How do you get a grip on the side of a β-sheet? The site here, on a MaoC family dehydratase from an unclassified Sphingobacterium, mixes greasy and aromatic side chains with positive charges. A binder has to cover the former while finding agreeable neighbours for the latter, and our 78-residue minibinder approaches the job with two helices.

The target sequence: MIIINNYEEYKSHEGKVLGVSQWHQIDQAQINKFADATLDHQWIHVDEEKAKNEGPFKSTIAHGYLTLSLIPYLWKQIADVRNVKMEINYGIENLRFGAPVLVNDEVQLEATVKSISNLRGTVKATITAKLNVKGNNKPVYVGDVVFLYHFND

The starting binder: GEKIEFEFPEATRAFAQNVLAMFKAQNGSDTLDRSDAEFLLRVLEIAAEDYKKEGYVSDTFTVVFEYDDDEVDVEIKD

Folding the sequences together gives this model.
Amino acid sequence: MIIINNYEEYKSHEGKVLGVSQWHQIDQAQINKFADATLDHQWIHVDEEKAKNEGPFKSTIAHGYLTLSLIPYLWKQIADVRNVKMEINYGIENLRFGAPVLVNDEVQLEATVKSISNLRGTVKATITAKLNVKGNNKPVYVGDVVFLYHFND
Amino acid sequence: GEKIEFEFPEATRAFAQNVLAMFKAQNGSDTLDRSDAEFLLRVLEIAAEDYKKEGYVSDTFTVVFEYDDDEVDVEIKD
């Protein structure tokens, strides 16, 4: 886990990989909870028998948005940005989904600092988020998460 | 105190309202300190620049910053 105390420390990582999270297994229970929360019960996600026998992956798969939704949990394992009065989750840019995540697959977030800029005291961090899935060299997704930071004096 | 007015694209009004509300709730006050007011102004400038880069043309709204010592009253005009 990388500790970042201010703009200068954040900037020093620009263009570099900050780190990776631990591997996290997505099981059927987690998929089913996400289906309930999002009202997305498409059979490929929740019907284990039909997905096994008739599906293209011979397994249920996680929702693409479930894999994206794990960013806050996985990001905390990579970076601890301190001395912040306010942080705004400004947006996500250039997101593309790729490889599927089958039930019981393990995923890992890899975070790279794409750019850090200081706009007269407001810090804009663009973090490339790449989700890896164990056993497949094609990422689950790649996209840019944009944060705006108000650091303490 | 001194009043300064800024215009921003109408599309950014909801964002401005949300950030201002977050500061007021966080601080327990209807006014901002100068540091918080500066941050609000800068995030609105960032949002306005991003809106402009996408080629959209829009009406504007006015935000008024009124400075009194270390307190800033921020008003988003209707």

The target's strands present M86, I88, Y90, L119, T122, L148, Y149 and H150, along with the charged K85, while R120 sits in a loop. Every structure and outcome below is a computational prediction, not a measurement. Each variant is compared with the baseline, the best design so far.

We begin with S35D and A47E, both in the binder's second helix. S35 hydrogen-bonds to the target's H150, and A47 only grazes Y90. The pair probably leaves the binder holding on less tightly, by prediction. The variant has no reliable pose, so neither new carboxylate can be singled out.

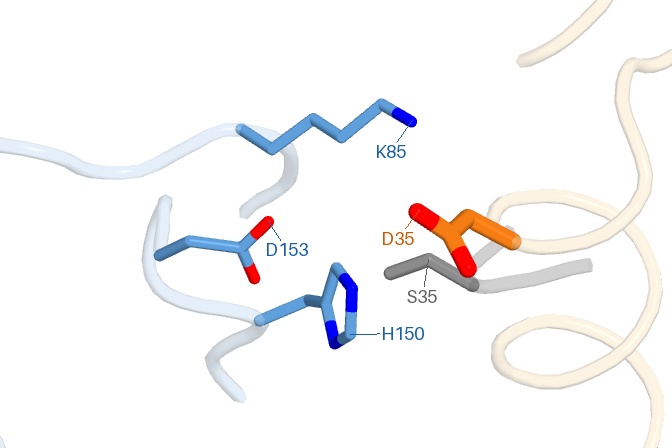
S35D near the target's K85, H150 and D153, with the old side chain in gray, the new one in orange and target residues in blue. These views use one predicted model apiece and draw its polar contacts as dashes; the text goes by what most predictions agree on, which may be fewer bonds.

F39I and I46F swap an aromatic and a branched side chain along the same helix. The binder's F39 lies against the target's M86, I88, T122, Y149 and H150, while I46 meets Y90 and L119. At a quick pass, the swap seems to hurt predicted binding. Again the pose is uncertain. Both positions stay hydrophobic, which suggests that shape matters too.

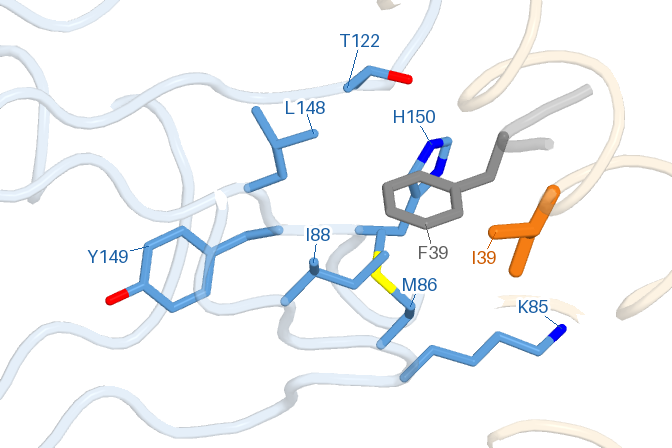
F39I among the target's K85, M86, I88, T122, L148, Y149 and H150.

In the first helix, F23M replaces a ring that rests on the target's M86 and H150. Modelled binding is, tentatively, unchanged. Methionine keeps M86 and lets go of H150, so that second contact appears dispensable.

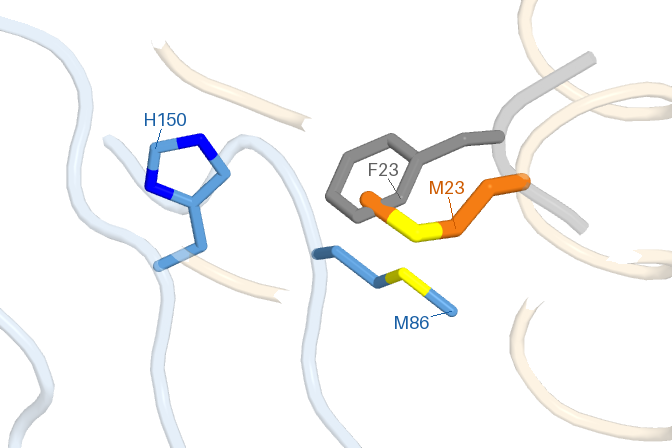
F23M beside the target's M86 and H150.

F23L revisits that ring, together with D50Q, which replaces the second helix's hydrogen-bond partner for the target's Y90. The predicted grip is probably just as tight. Leucine still meets M86 and glutamine still bonds to Y90, though the binder's S35 loses its bond to H150. The Y90 bond evidently needs no charge, since an amide can make it. The starting design remains the baseline.

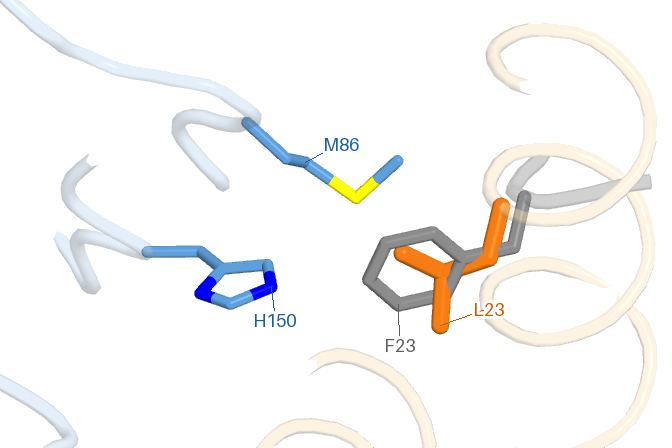
F23L beside the target's M86 and H150.

N18S and M22Q both sit in the first helix. N18 makes no lasting contact with the target, and M22 leans on its M86. Together they seem to help predicted binding, and both enter the baseline. S18 stays out of contact and Q22 still leans on M86, so the contacts explain neither the gain nor which edit supplies it.

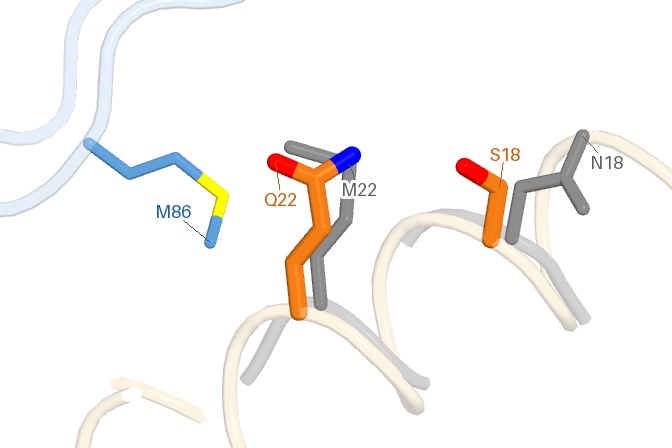
M22Q and N18S, with the target's M86.

F39T and D50Y replace the ring spanning the target's M86-to-H150 patch and the aspartate that bonds to and rests against Y90. Predicted binding falls sharply, and no trustworthy pose emerges. Threonine is probably too small to cover what phenylalanine did, but the bulky tyrosine could also be responsible.

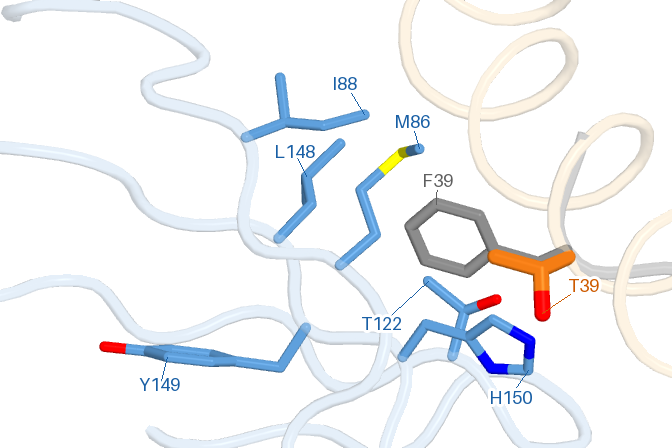
F39T, with the variant laid onto the earlier design's pose, among the target's M86, I88, T122, L148, Y149 and H150.

R13P changes a first-helix residue with no regular partner on the target. It probably leaves the binder with a weaker predicted hold. Proline makes no contact either, yet things shift elsewhere: the binder's S35 trades its H150 bond for a backbone-mediated one and a bond to K85, F39 reaches L148, and V43 loses I88. Proline lacks the backbone NH that helices use for hydrogen bonding, so it may disturb the scaffold.

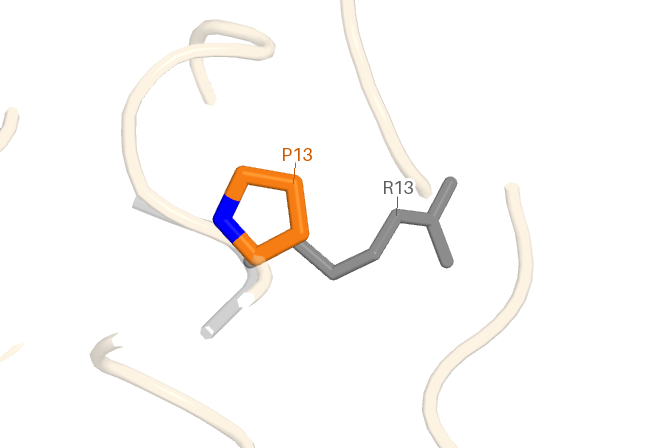
R13P, with no target residue close enough to draw.

Q26L removes a hydrogen bond from the first helix to the backbone of the target's K85. At a quick pass, it looks neutral for predicted binding. Leucine only brushes K85 and M86, but the binder's neighbouring N27 picks up a bond to K85, which may compensate. The baseline keeps Q26.

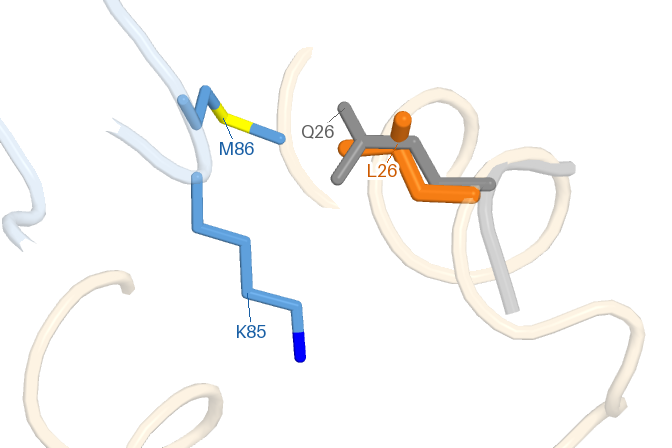
Q26L near the target's K85 and M86.

R42T edits a second-helix arginine that lies against the target's L119, R120 and T122, putting two positive charges side by side. Modelled binding is tentatively improved, and T42 joins the baseline. Threonine keeps L119 and T122, and the binder's E38 now forms a salt bridge with R120, although S35 loses its H150 bond. The short, neutral side chain likely removes a repulsion and gives E38 access to the target's arginine.

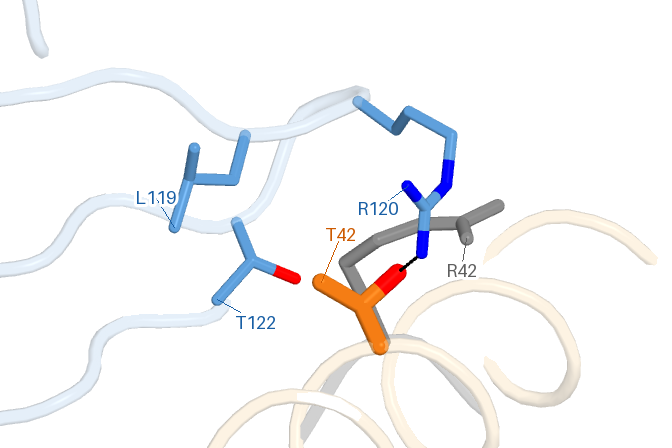
R42T beside the target's L119, R120 and T122.

One turn along, I46T puts a threonine where isoleucine touches the target's Y90 and L119. The binder probably holds less tightly in the prediction. T46 keeps Y90 but loses L119, while both it and A47 make backbone hydrogen bonds with Y90, and A47 presses closer to the ring. Those bonds apparently cannot repay the lost hydrophobic cover.

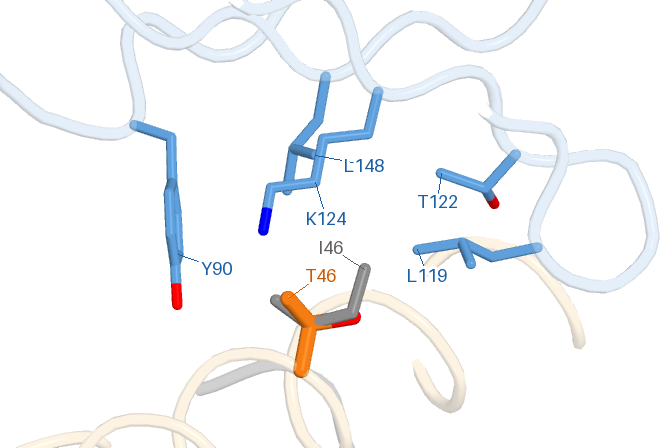
I46T among the target's Y90, L119, T122, K124 and L148.

D33Q neutralises a binder loop residue that forms a salt bridge with the target's K85. This seems to make little difference to predicted binding, and the baseline stays. Glutamine hydrogen-bonds to K85 instead. With the binder's D36 also pairing with that lysine, a second negative charge may be redundant.

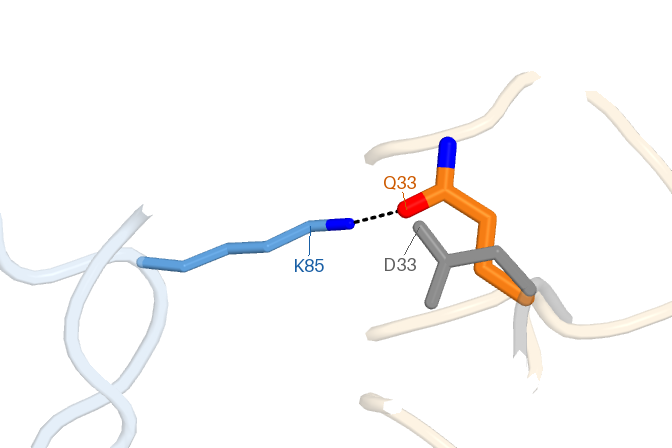
D33Q beside the target's K85.

Q26G and V43L touch both helices. Q26 bonds to the backbone of the target's K85, and V43 nestles against I88 and L148. Computed binding is, tentatively, reduced. Glycine loses contact, and leucine keeps only L148. Since Q26L gave up the same bond without harm, glycine's poor helix-forming tendency or leucine's different shape are likelier causes, though we cannot separate them.

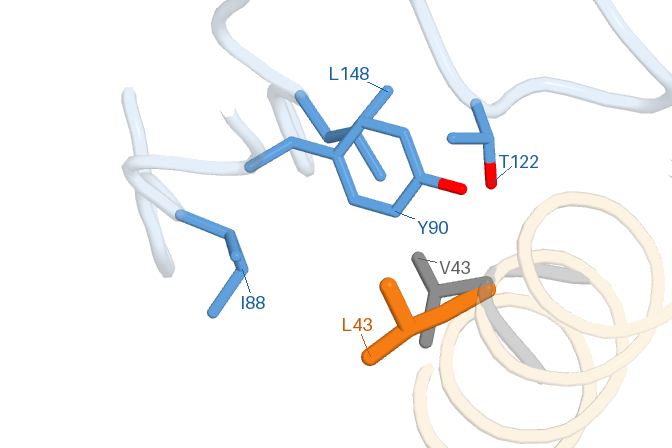
V43L near the target's I88, Y90, T122 and L148.

V19I comes paired with D33P. In this baseline, the first helix's V19 only skims the target's M86 and I88, while D33 makes its salt bridge with K85. The predicted hold is probably tighter, and both edits are carried forward. I19 settles against M86 and I88, and P33 hardly reaches K85. The binder's F15 also gains Y90, and F23 and N27 both engage K85. An extra carbon filling a gap is an appealing explanation, but proline stiffening the loop could contribute too.

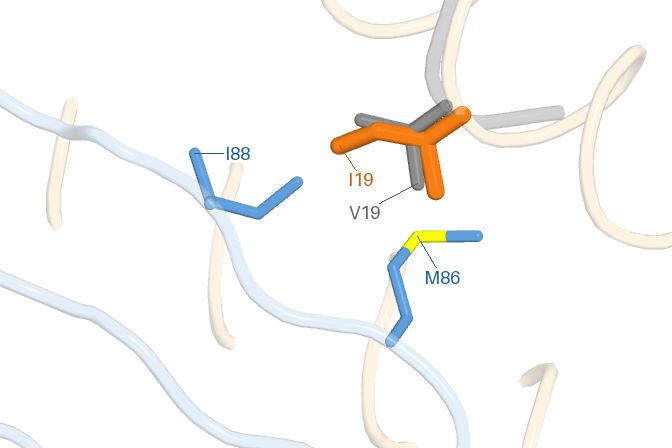
V19I beside the target's M86 and I88.

Now F39I appears alone, replacing the ring that touches the target's M86, I88, T122, Y149 and H150. It seems to hurt predicted binding badly. Isoleucine meets K85, M86 and H150, abandoning I88, T122 and Y149. The interface rearranges: the binder's I19 and Q22 lose M86 and F23 loses K85, while V43 finds M86, I46 finds T122 and D50 pairs with K124. The broad ring likely sets how both helices sit on the sheet.

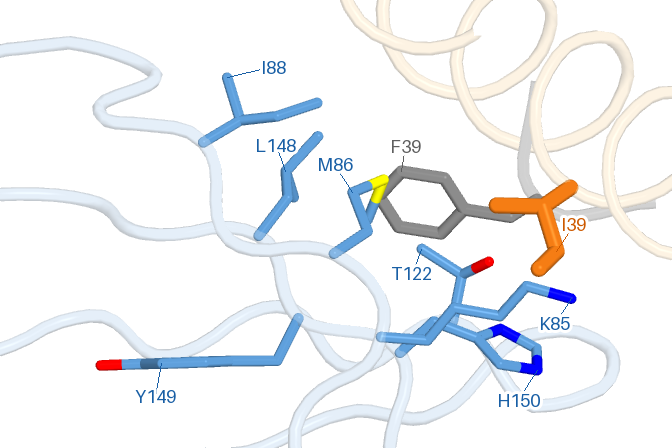
F39I on its own, among the target's K85, M86, I88, T122, L148, Y149 and H150.

F15V shrinks another phenylalanine, this one in the first helix and resting on the target's I88 and Y90. Modelled binding is tentatively unchanged, so the baseline stands. Valine makes no persistent contact at all, suggesting that this ring adds little despite touching the hydrophobic patch.

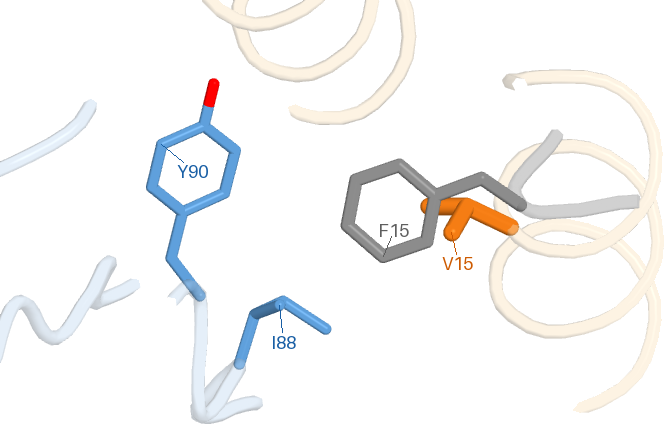
F15V near the target's I88 and Y90.

I19F and F39Y enlarge two binder residues that both touch the target's M86 and I88, with F39 also reaching T122, Y149 and H150. The predicted grip is probably far weaker. Y39 keeps its predecessor's partners and adds L148, including a hydrogen bond to its backbone, and V43 gains I88. But F19 loses I88, F15 loses Y90, Q22 loses M86 and F23 loses K85. The added bulk may be levering the first helix away, though either edit could be the cause.

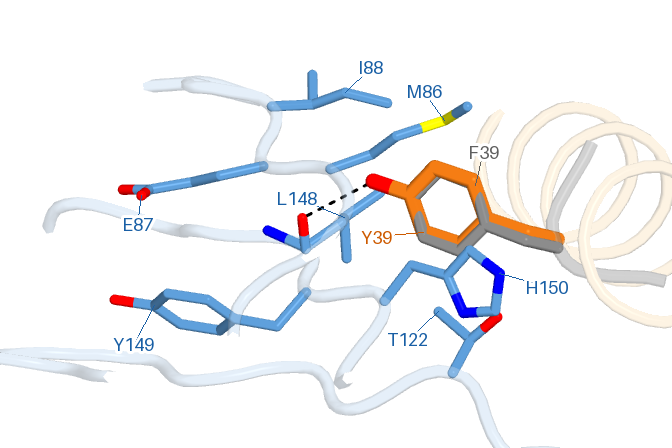
F39Y among the target's M86, E87, I88, T122, L148, Y149 and H150.

F15Y and S35K alter the ring over the target's I88 and Y90 and a serine that by now just grazes H150. At a quick pass, predicted binding holds level, and neither is kept. Tyrosine retains only Y90, and lysine brushes H150 and D153 without forming a salt bridge. Both positions seem to have some latitude.

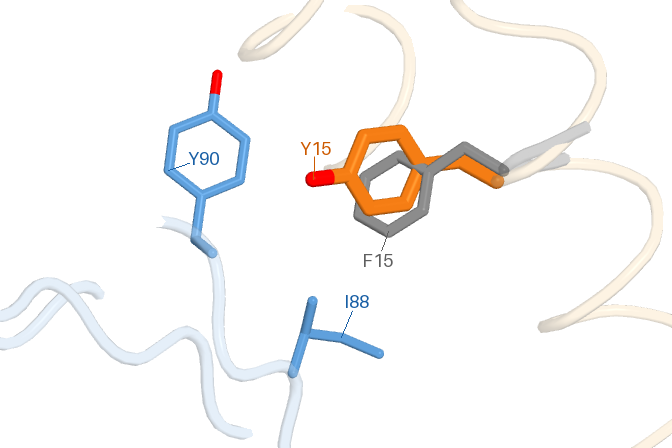
F15Y near the target's I88 and Y90.

T42E places a negative charge near the target's R120, replacing the threonine that touches L119 and T122. Computed binding is, tentatively, much reduced. Glutamate keeps both contacts and does form a salt bridge with R120, but the binder's E38 loses its own. With E38 and E45 already nearby, another carboxylate probably adds competition and repulsion.

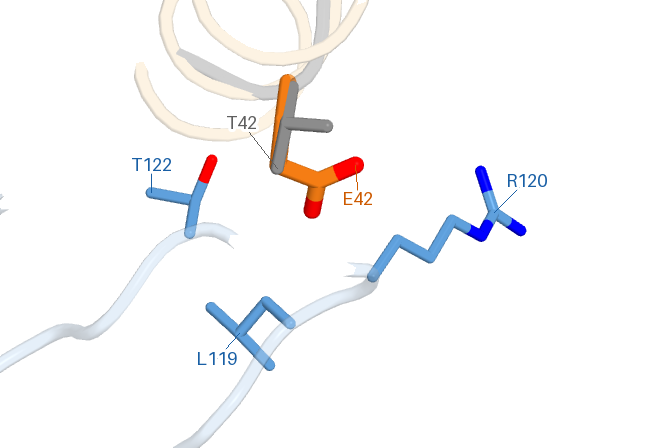
T42E beside the target's L119, R120 and T122.

T42R restores the original arginine in place of that same threonine against L119 and T122. It probably loosens the predicted hold. R42 lies against the target's T122 and the similarly charged R120, L119 is lost, and E38's salt bridge disappears again. Either charge at this position displaces that pairing, which may be why threonine does best of the three.

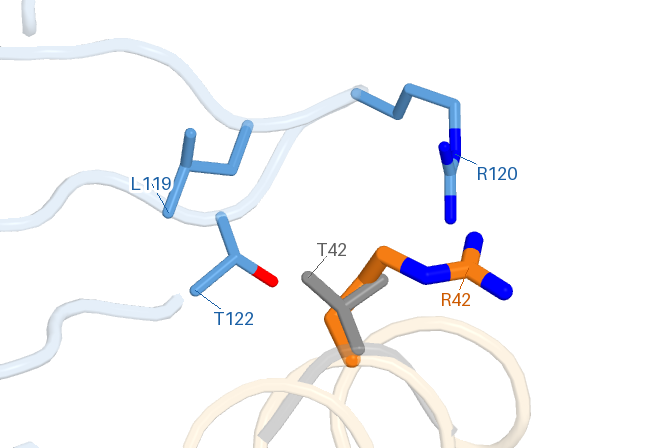
T42R beside the target's L119, R120 and T122.

The best design overall carries N18S, V19I, M22Q, D33P and R42T. It is predicted to bind far better than the start, with a confidently modelled interface.

Its sequence: GEKIEFEFPEATRAFAQSILAQFKAQNGSDTLPRSDAEFLLTVLEIAAEDYKKEGYVSDTFTVVFEYDDDEVDVEIKD

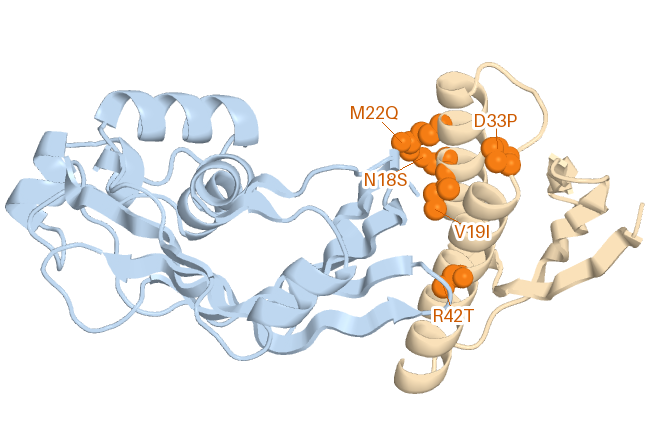
The final complex, with the target in pale blue, the binder in pale orange and the side chains that differ from the start as orange spheres.

So what does this target want? Above all, the predictions favor phenylalanine at binder position 39, spanning the target's M86, I88, T122, Y149 and H150. Every variant that replaces it fares worse, although only isoleucine is tried alone. Around it they favor branched hydrophobes: I46 against Y90, L119 and L148 and, on evidence from paired edits, I19 against M86 and I88 and V43 against L148.

For the target's charges, they favor a small, neutral threonine at binder position 42, leaving R120 to E38 and E45. The target's K85 is met by the binder's D36, Q26 and N27, and Y90 by a hydrogen-bonding side chain at position 50. Binder positions 15, 23, 26 and 33 each accept a substitution at little predicted cost.

The predictions argue against a charge of either sign at 42, a smaller polar residue at 46, proline at 13 in the first helix, and enlarging 19 and 39 together. They also suggest caution over any new hydrogen bond or salt bridge that comes at the expense of hydrophobic fit or an existing charge pair.